# A Helical Minibinder Against a Kyrpidia DUF3870 Protein

The starting design is an 87-residue minibinder that lays its second and third helices, and the loop between them, across the strands and neighboring loops of its target, a DUF3870 domain-containing protein from Kyrpidia. All structures and binding effects described here are computed, and none has been tested experimentally.

Target sequence: MFRRVLNEPTGPWAEEHYVFAAGFAELPKGTTAYEAYRIVSFVMVVDSRTDIVVDAGFSFALPLTGEFVRSLVIGENVLDGLDAIQKKVRTRFLAPAQGALLQAVRSAFDRYREGKVQKQ

Starting binder: SKEEIDRLQKRVEELEEEVEGSEELLIMYHFLKSLIRMIKLAYRVPGGGGYEEDLKELEKIAKEYSKAFFKFVEEYRERRKESGLSN

Here is the predicted structure of the unmutated complex.
């Protein structure tokens, strides 16, 4: 047991109980002037001991969007489903990407749940 | 790879002041920074490799977007030279 020469990862999420999950969605045609924006990505880090989202990111063209989306999902329990997040997004994220955001988040939640069941 | 993303991040950050002169470039800049941040979050999670296909897809998206971004930067520089606003 001596191949511990690497000291990465060394961040807030270095413990093995933190799990990364991602989800992707396409924006509807005509919702952006730049073709490179058509794929939106949502990522999250979940504490698998509690199933709570502890960090998140969302790719979109506007700088404030990612930080705002992060603020809506941190602290939510992935196993409680999407109802709370969907309600927040529908009332507080009034933007053309609303549907794509919800789809990307749903995809990430589904991926986490699938991985959780396999480990059980 | 992590090294490639670190190099990309450095190149992008070097353009911060220049892109402020173009709303289009500023939007692309922040989108690309968001992708890089998301990829680097994955590198810091011990189980990040457990979703290797998703991480590779994020890296692919970031690399393809960066090529478009750098092309737009060059086009912006050419427009400034033609207008005489370049320093």
């Amino acid at each position: 047991m001596f191949r511990r020469v690497l000291n990465e990862p060394t961040g807030p999420w270095a413990e093995e109980h933190y799990v990364f999950a991602a989800g992707f969605a396409e924006l509807p045609k005509g919702t952006t002037a730049y073709e490179a924006y058509r794929i939106v990505s949502f990522v999250m880090v979940v504490d698998s001991r509690t199933d709570i989202v502890v960090d998140a990111g969302f790719s979109f063209a506007l700088p404030l969007t990612g930080e705002f989306v992060r603020s809506l999902v941190i602290g939510e329990n992935v196993l409680d489903g999407l109802d709370a997040i969907q309600k927040k997004v529908r009332t507080r994220f009034l933007a053309p990407a609303q549907g794509a955001l919800l789809q990307a988040v749903r995809s990430a939640f589904d991926r986490y749940r699938e991985g959780k069941v396999q480990k059980q | 790879s992590k090294e490639e993303i670190d190099r990309l991040q450095k190149r992008v950050e070097e353009l911060e002041e220049e892109v402020e002169g173009s709303e289009e470039l500023l939007i692309m800049y922040h989108f690309l920074k968001s992708l890089i941040r998301m990829i680097k979050l994955a590198y810091r999670v011990p189980g990040g490799g457990g979703y290797e296909e998703d991480l590779k897809e994020l890296e692919k998206i970031a690399k393809e977007y960066s090529k478009a971004f750098f092309k737009f930067v060059e086009e912006y520089r050419e427009r400034r030279k033609e207008s005489g606003l370049s320093n």

On binder helix 2, Phe31 covers target residues Ser59 to Ala61, Met38 lies over the strands, and Ala42 meets target Phe20. On helix 3, Asp54 forms a salt bridge with target Arg111, while Leu58 and Ile61 rest against target Phe24.

## The two helical faces

The prediction for L41P/G47S is that binding deteriorates. Binder Leu41 originally touches target Asp55, Gly47 has no steady partner, and the mutant cannot be placed reliably. Proline may disrupt helix 2, although the two swaps are not tested separately.

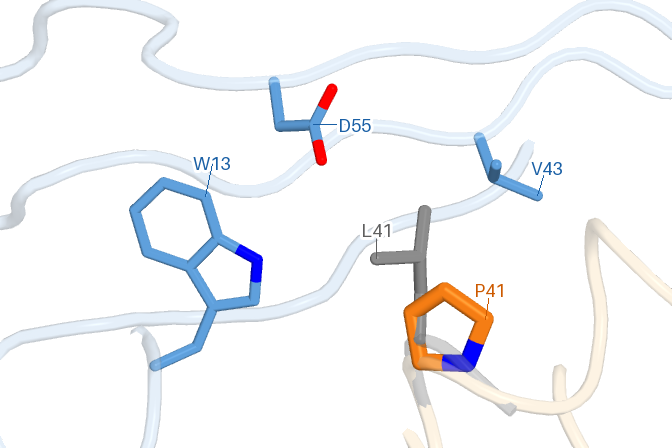
L41P near target Trp13, Val43 and Asp55, with the old side chain gray, the new one orange and target residues blue. Dashes in these pictures mark polar contacts in a single prediction; the text goes by what most predictions agree on, which may be fewer bonds.

When A42L is introduced into the starting design, predicted binding is weakened. Binder Ala42 sits against target Phe20, and with leucine no dependable arrangement emerges. The larger side chain plausibly crowds the aromatic ring.

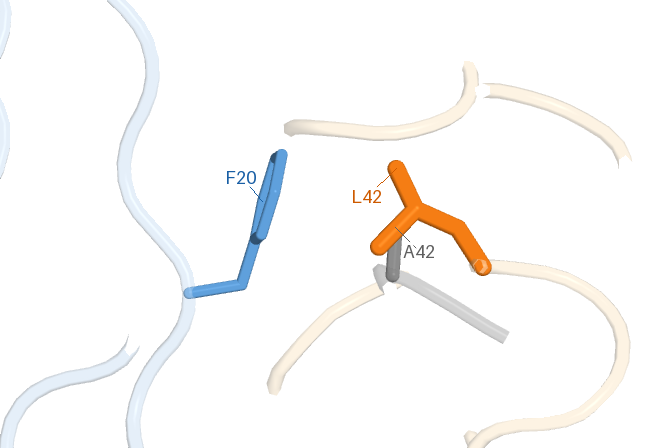
A42L beside target Phe20.

Carrying K2H/Y65V, the binder is expected to bind about as well as the start. Binder position 2 has no steady contact either way, and Val65 loses the tyrosine's contact with target Tyr37, which therefore seems dispensable. Neither swap is kept.

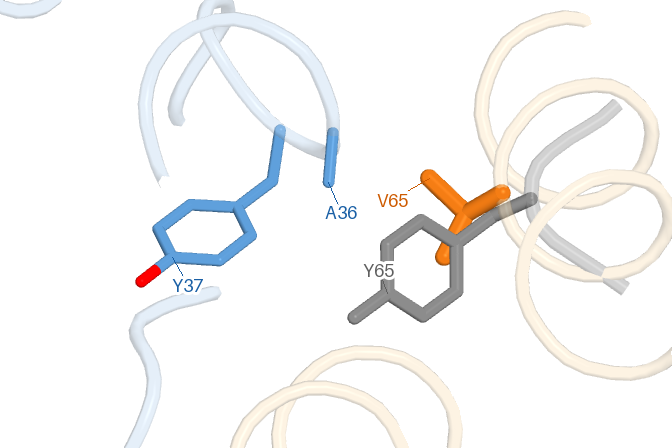
Y65V beside target Ala36 and Tyr37.

For D54V/Y65W, the takeaway is that modeled binding declines. Valine cannot reproduce the salt bridge from binder Asp54 to target Arg111, and tryptophan adds bulk where the binder meets target Tyr37. The complex is uncertain, and either swap could be responsible.

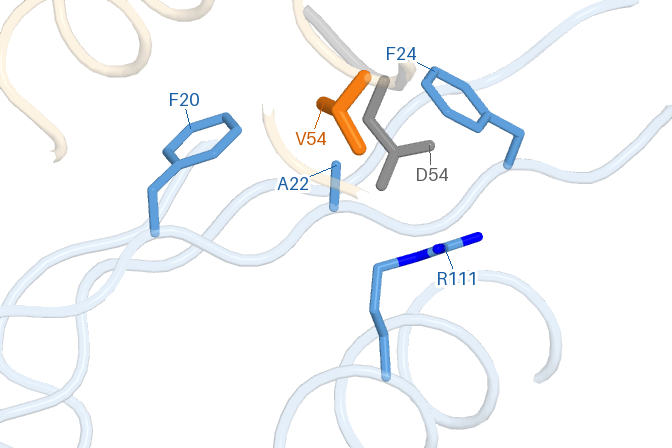
D54V laid onto the earlier design's pose, near target Phe20, Ala22, Phe24 and Arg111.

## The connecting loop and helix 3

When G49V enters the starting design, predicted binding is greatly improved. Binder Gly49 has no steady contact, whereas valine reaches Arg111 and Gly115 on a target helix. Binder Gly47 also gains a backbone hydrogen bond with target Phe20, suggesting that valine both adds surface and settles the loop. This mutant becomes the current lead.

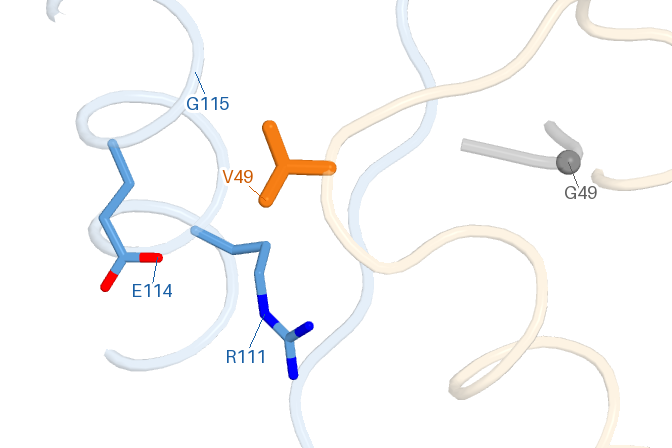
G49V near target Arg111, Glu114 and Gly115, with the old binder laid onto the new pose.

With G50E/D54Y, the binder is predicted to be far weaker than the current lead. Binder Gly50 only grazes target Arg111, but Asp54 pairs with its charge, which tyrosine cannot do. No reliable complex results, and the cost cannot be divided between the swaps.

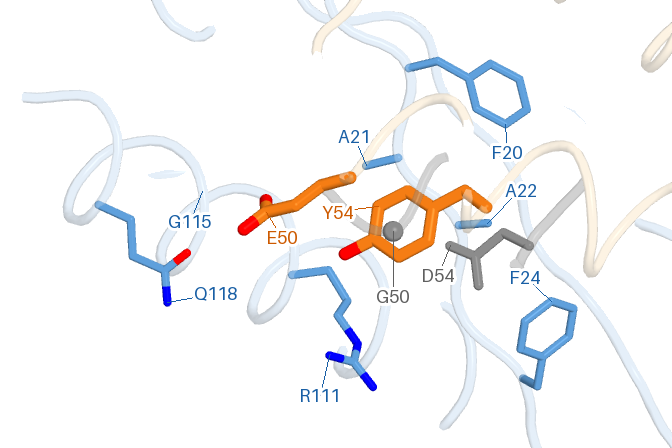
G50E/D54Y near target Phe20, Ala22, Phe24 and Arg111.

The computed result for L58E is that binding deteriorates sharply. Binder Leu58 nestles against target Phe24 and Val43, while the mutant finds no convincing placement. Burying a carboxylate in this hydrophobic patch is probably costly.

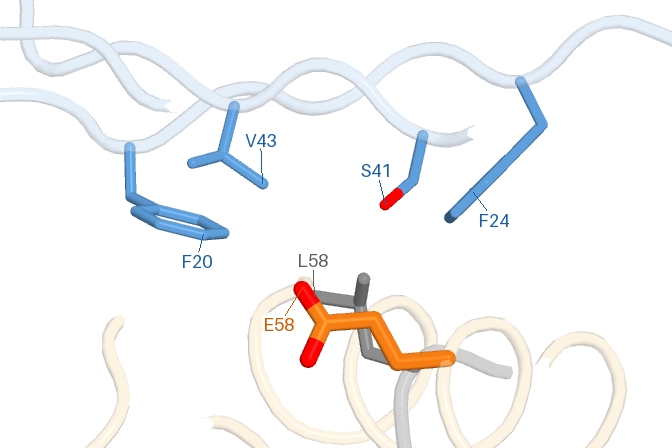
L58E among target Phe20, Phe24, Ser41 and Val43.

Introducing Y65E leaves predicted binding essentially unchanged. Glutamate still leans on target Tyr37, and binder Ile27 now touches that ring too. Position 65 apparently needs no aromatic side chain, but the swap is not carried forward.

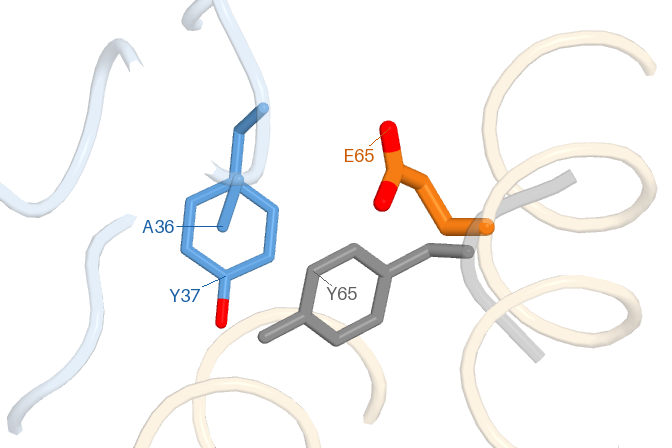
Y65E beside target Ala36 and Tyr37.

## Helix 2 and the loop over the strands

Carrying F31T/M38N, the design is expected to bind more strongly than the current lead. Binder Thr31 trades phenylalanine's broad contact for a hydrogen bond to the backbone of target Ala61. Asn38 keeps only target Val43 and Gly57 from methionine's wider footprint. Smaller polar groups may suit this stretch of exposed backbone, though neither swap earns the credit alone. Both join G49V in the current lead.

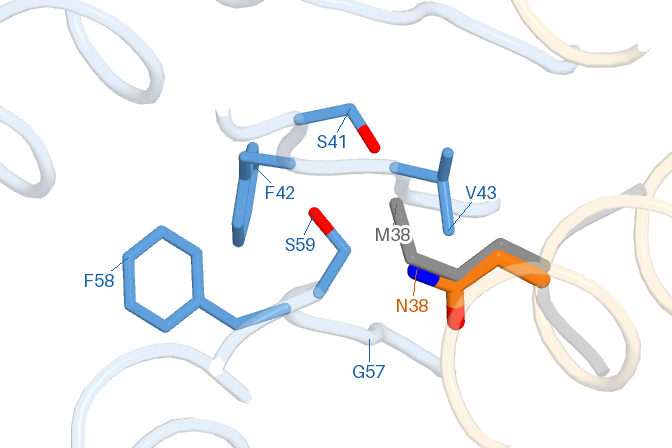
M38N near target Ser41, Val43, Gly57 and Ser59.

The takeaway for Y43M is that predicted binding worsens. Binder Tyr43 merely brushes target Pro9, and methionine has no steady partner. So small a contact change does not explain the loss.

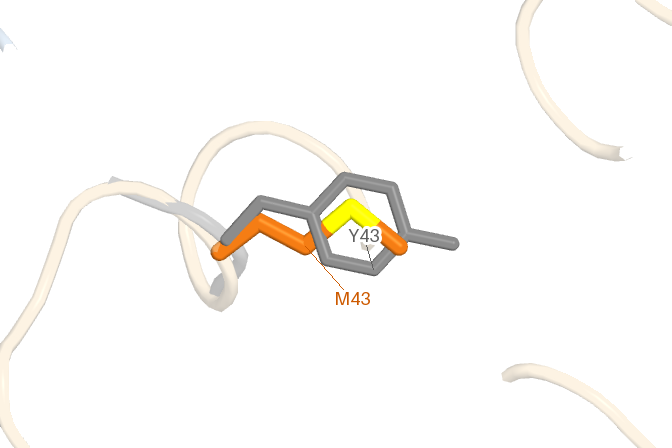
Y43M, with no target residue close enough to be drawn.

When A42E is introduced, modeled binding is severely weakened. Binder Ala42 rests on target Phe20, and the glutamate mutant has no trustworthy docked position. Together with A42L, this suggests a tight site where charge adds to the penalty for bulk.

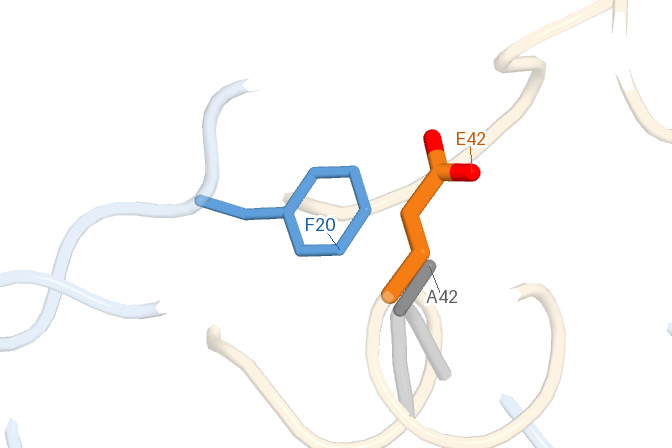
A42E beside target Phe20.

With G47V/Y51D, the binder is predicted to be about as strong as the current lead. Binder Val47 preserves the backbone bond to target Phe20 and adds contacts with Phe2, Arg3, Glu16 and Val19. Binder Asp51 exchanges tyrosine's contact with Phe20 for a salt bridge to target Arg3. Gains and losses may cancel, and neither swap is kept.

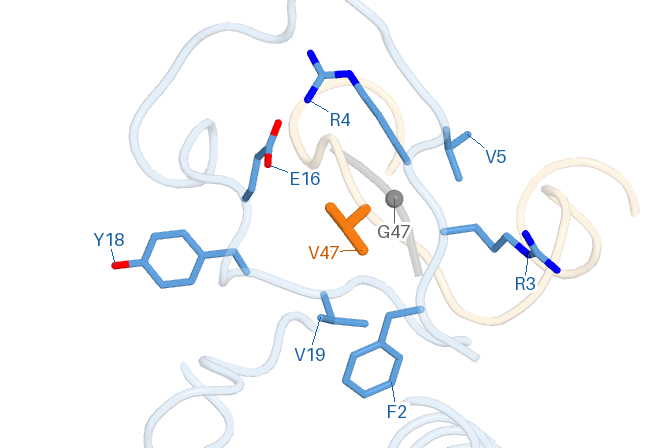
G47V near target Phe2, Arg3, Glu16 and Val19.

For H30Y/A42L, the prediction is a steep fall in binding. Binder Tyr30 keeps histidine's contact with target Pro63 and adds Leu62. Binder Leu42 still meets target Phe20, but binder Val45 loses target Tyr18. Since A42L is unfavorable alone, crowding is a reasonable suspect, although H30Y may contribute.

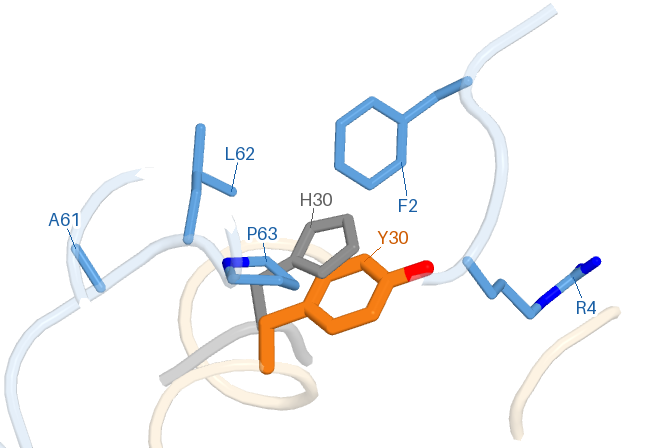
H30Y near target Ala61, Leu62 and Pro63.

## Around target Tyr37, Asp55 and Arg111

When M28W/G50E enters the current lead, predicted binding is greatly weakened. Binder Trp28 gains contacts with target Ala36 and Tyr37, while position 50 loses its faint touch on target Arg111. Binder Leu41 and Val49 also disengage from target Asp55 and Arg111, respectively. Both mutants containing G50E fare badly, hinting that the loop needs this glycine, but neither isolates it.

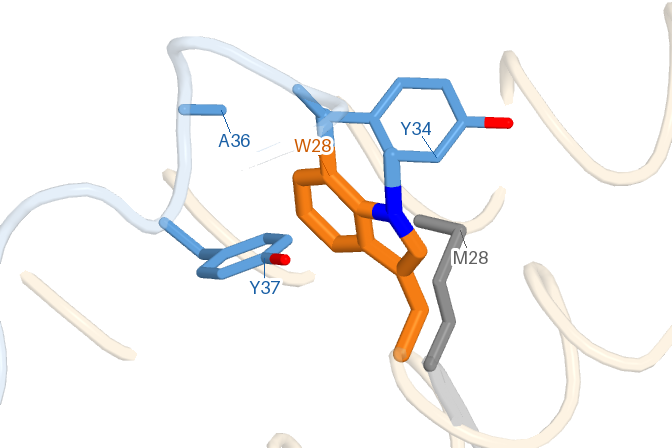
M28W near target Tyr34, Ala36 and Tyr37.

Carrying A68V, the binder is expected to be far weaker than the current lead. Binder Ala68 fits against target Tyr37, yet the larger valine scarcely touches it. Binder Tyr65 loses that ring as well, and Leu41 and Val49 again lose contacts. The branched side chain may shift how helix 3 sits.

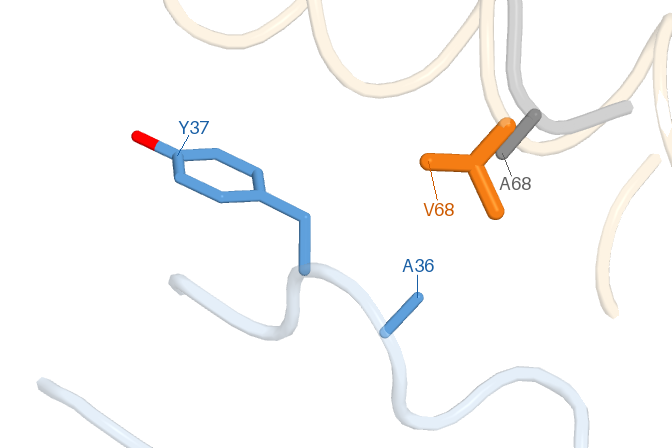
A68V beside target Ala36 and Tyr37.

The modeled outcome for E24Q/L41M is a large loss of binding. Binder position 24 stays marginal, while Met41 adds target Phe20 and Val43 to leucine's contacts. Binder Val49 loses target Arg111, but the contacts do not clearly account for so large a decline.

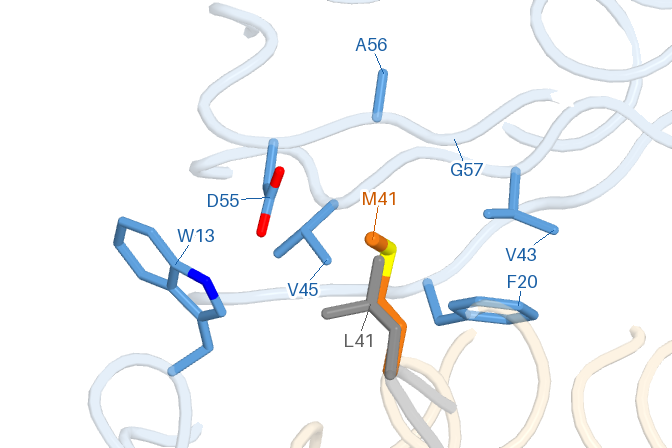
L41M among target Phe20, Val43, Val45 and Asp55.

When R44S/Y65Q is introduced, predicted binding is improved. Binder Ser44, like arginine, only skims the target loop around Pro9. Binder Gln65 retains contact with target Tyr37 and adds hydrogen bonds, one to the backbone of target Ala36 and one from its own backbone to Tyr37. These bonds are a plausible cause, though R44S may share the credit. Both swaps enter the current lead.

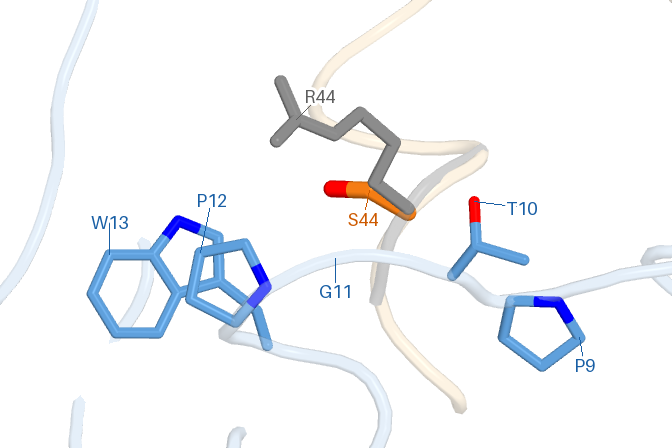
R44S beside target Pro9, Thr10, Pro12 and Trp13.

With D54W, the binder is predicted to be weaker than the current lead. Tryptophan touches target Phe20, Ala22 and Arg111 but forfeits aspartate's salt bridge, and binder Val45 and Val49 lose some contacts. Every mutant replacing Asp54 is disfavored, consistent with a need for its charge.

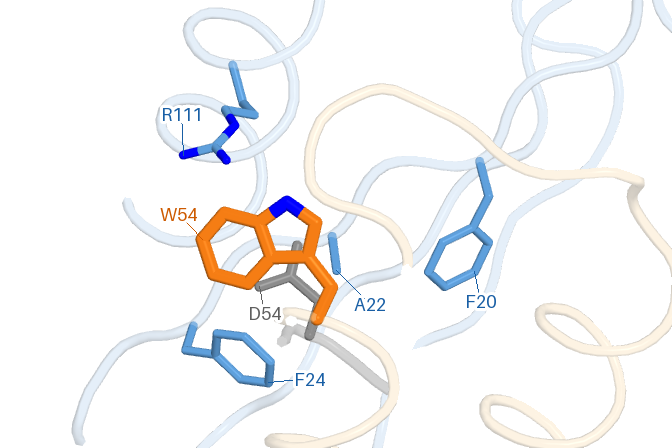
D54W among target Phe20, Ala22, Phe24 and Arg111.

## The whole interface

The best design overall carries F31T/M38N/R44S/G49V/Y65Q and is predicted to bind far better than the start, with a confidently modeled interface.

Final binder: SKEEIDRLQKRVEELEEEVEGSEELLIMYHTLKSLIRNIKLAYSVPGGVGYEEDLKELEKIAKEQSKAFFKFVEEYRERRKESGLSN

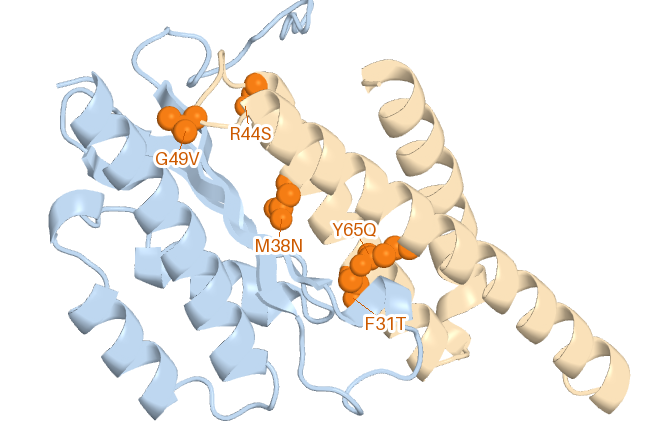
The final complex, with the target pale blue, the binder pale orange and side chains that differ from the start as orange spheres.

The predictions favor a close hydrophobic fit over the target's strands, with small binder Ala42 against target Phe20, Leu58 against target Phe24 and Val43, and leucine retained at 41. At target Arg111, they favor nonpolar binder Val49 alongside negatively charged Asp54, while the binder's backbone at 47 bonds to target Phe20.

Near target backbone, the predictions favor polar binder side chains, namely Thr31, Asn38 and Gln65, each tested only within a pair of swaps. In the final model, Thr31 rests on target Tyr37, Asn38 hydrogen-bonds to target Ser41, and Gln65 bonds to target Ala36 and Tyr37.

They disfavor extra bulk at binder positions 42 and 68, negative charge at 42 or 58, loss of Asp54, and methionine in place of Tyr43. Proline or methionine at 41 and glutamate at 50 are suspect on paired evidence. Larger side chains that add contacts often bring no predicted benefit when established contacts are lost in exchange.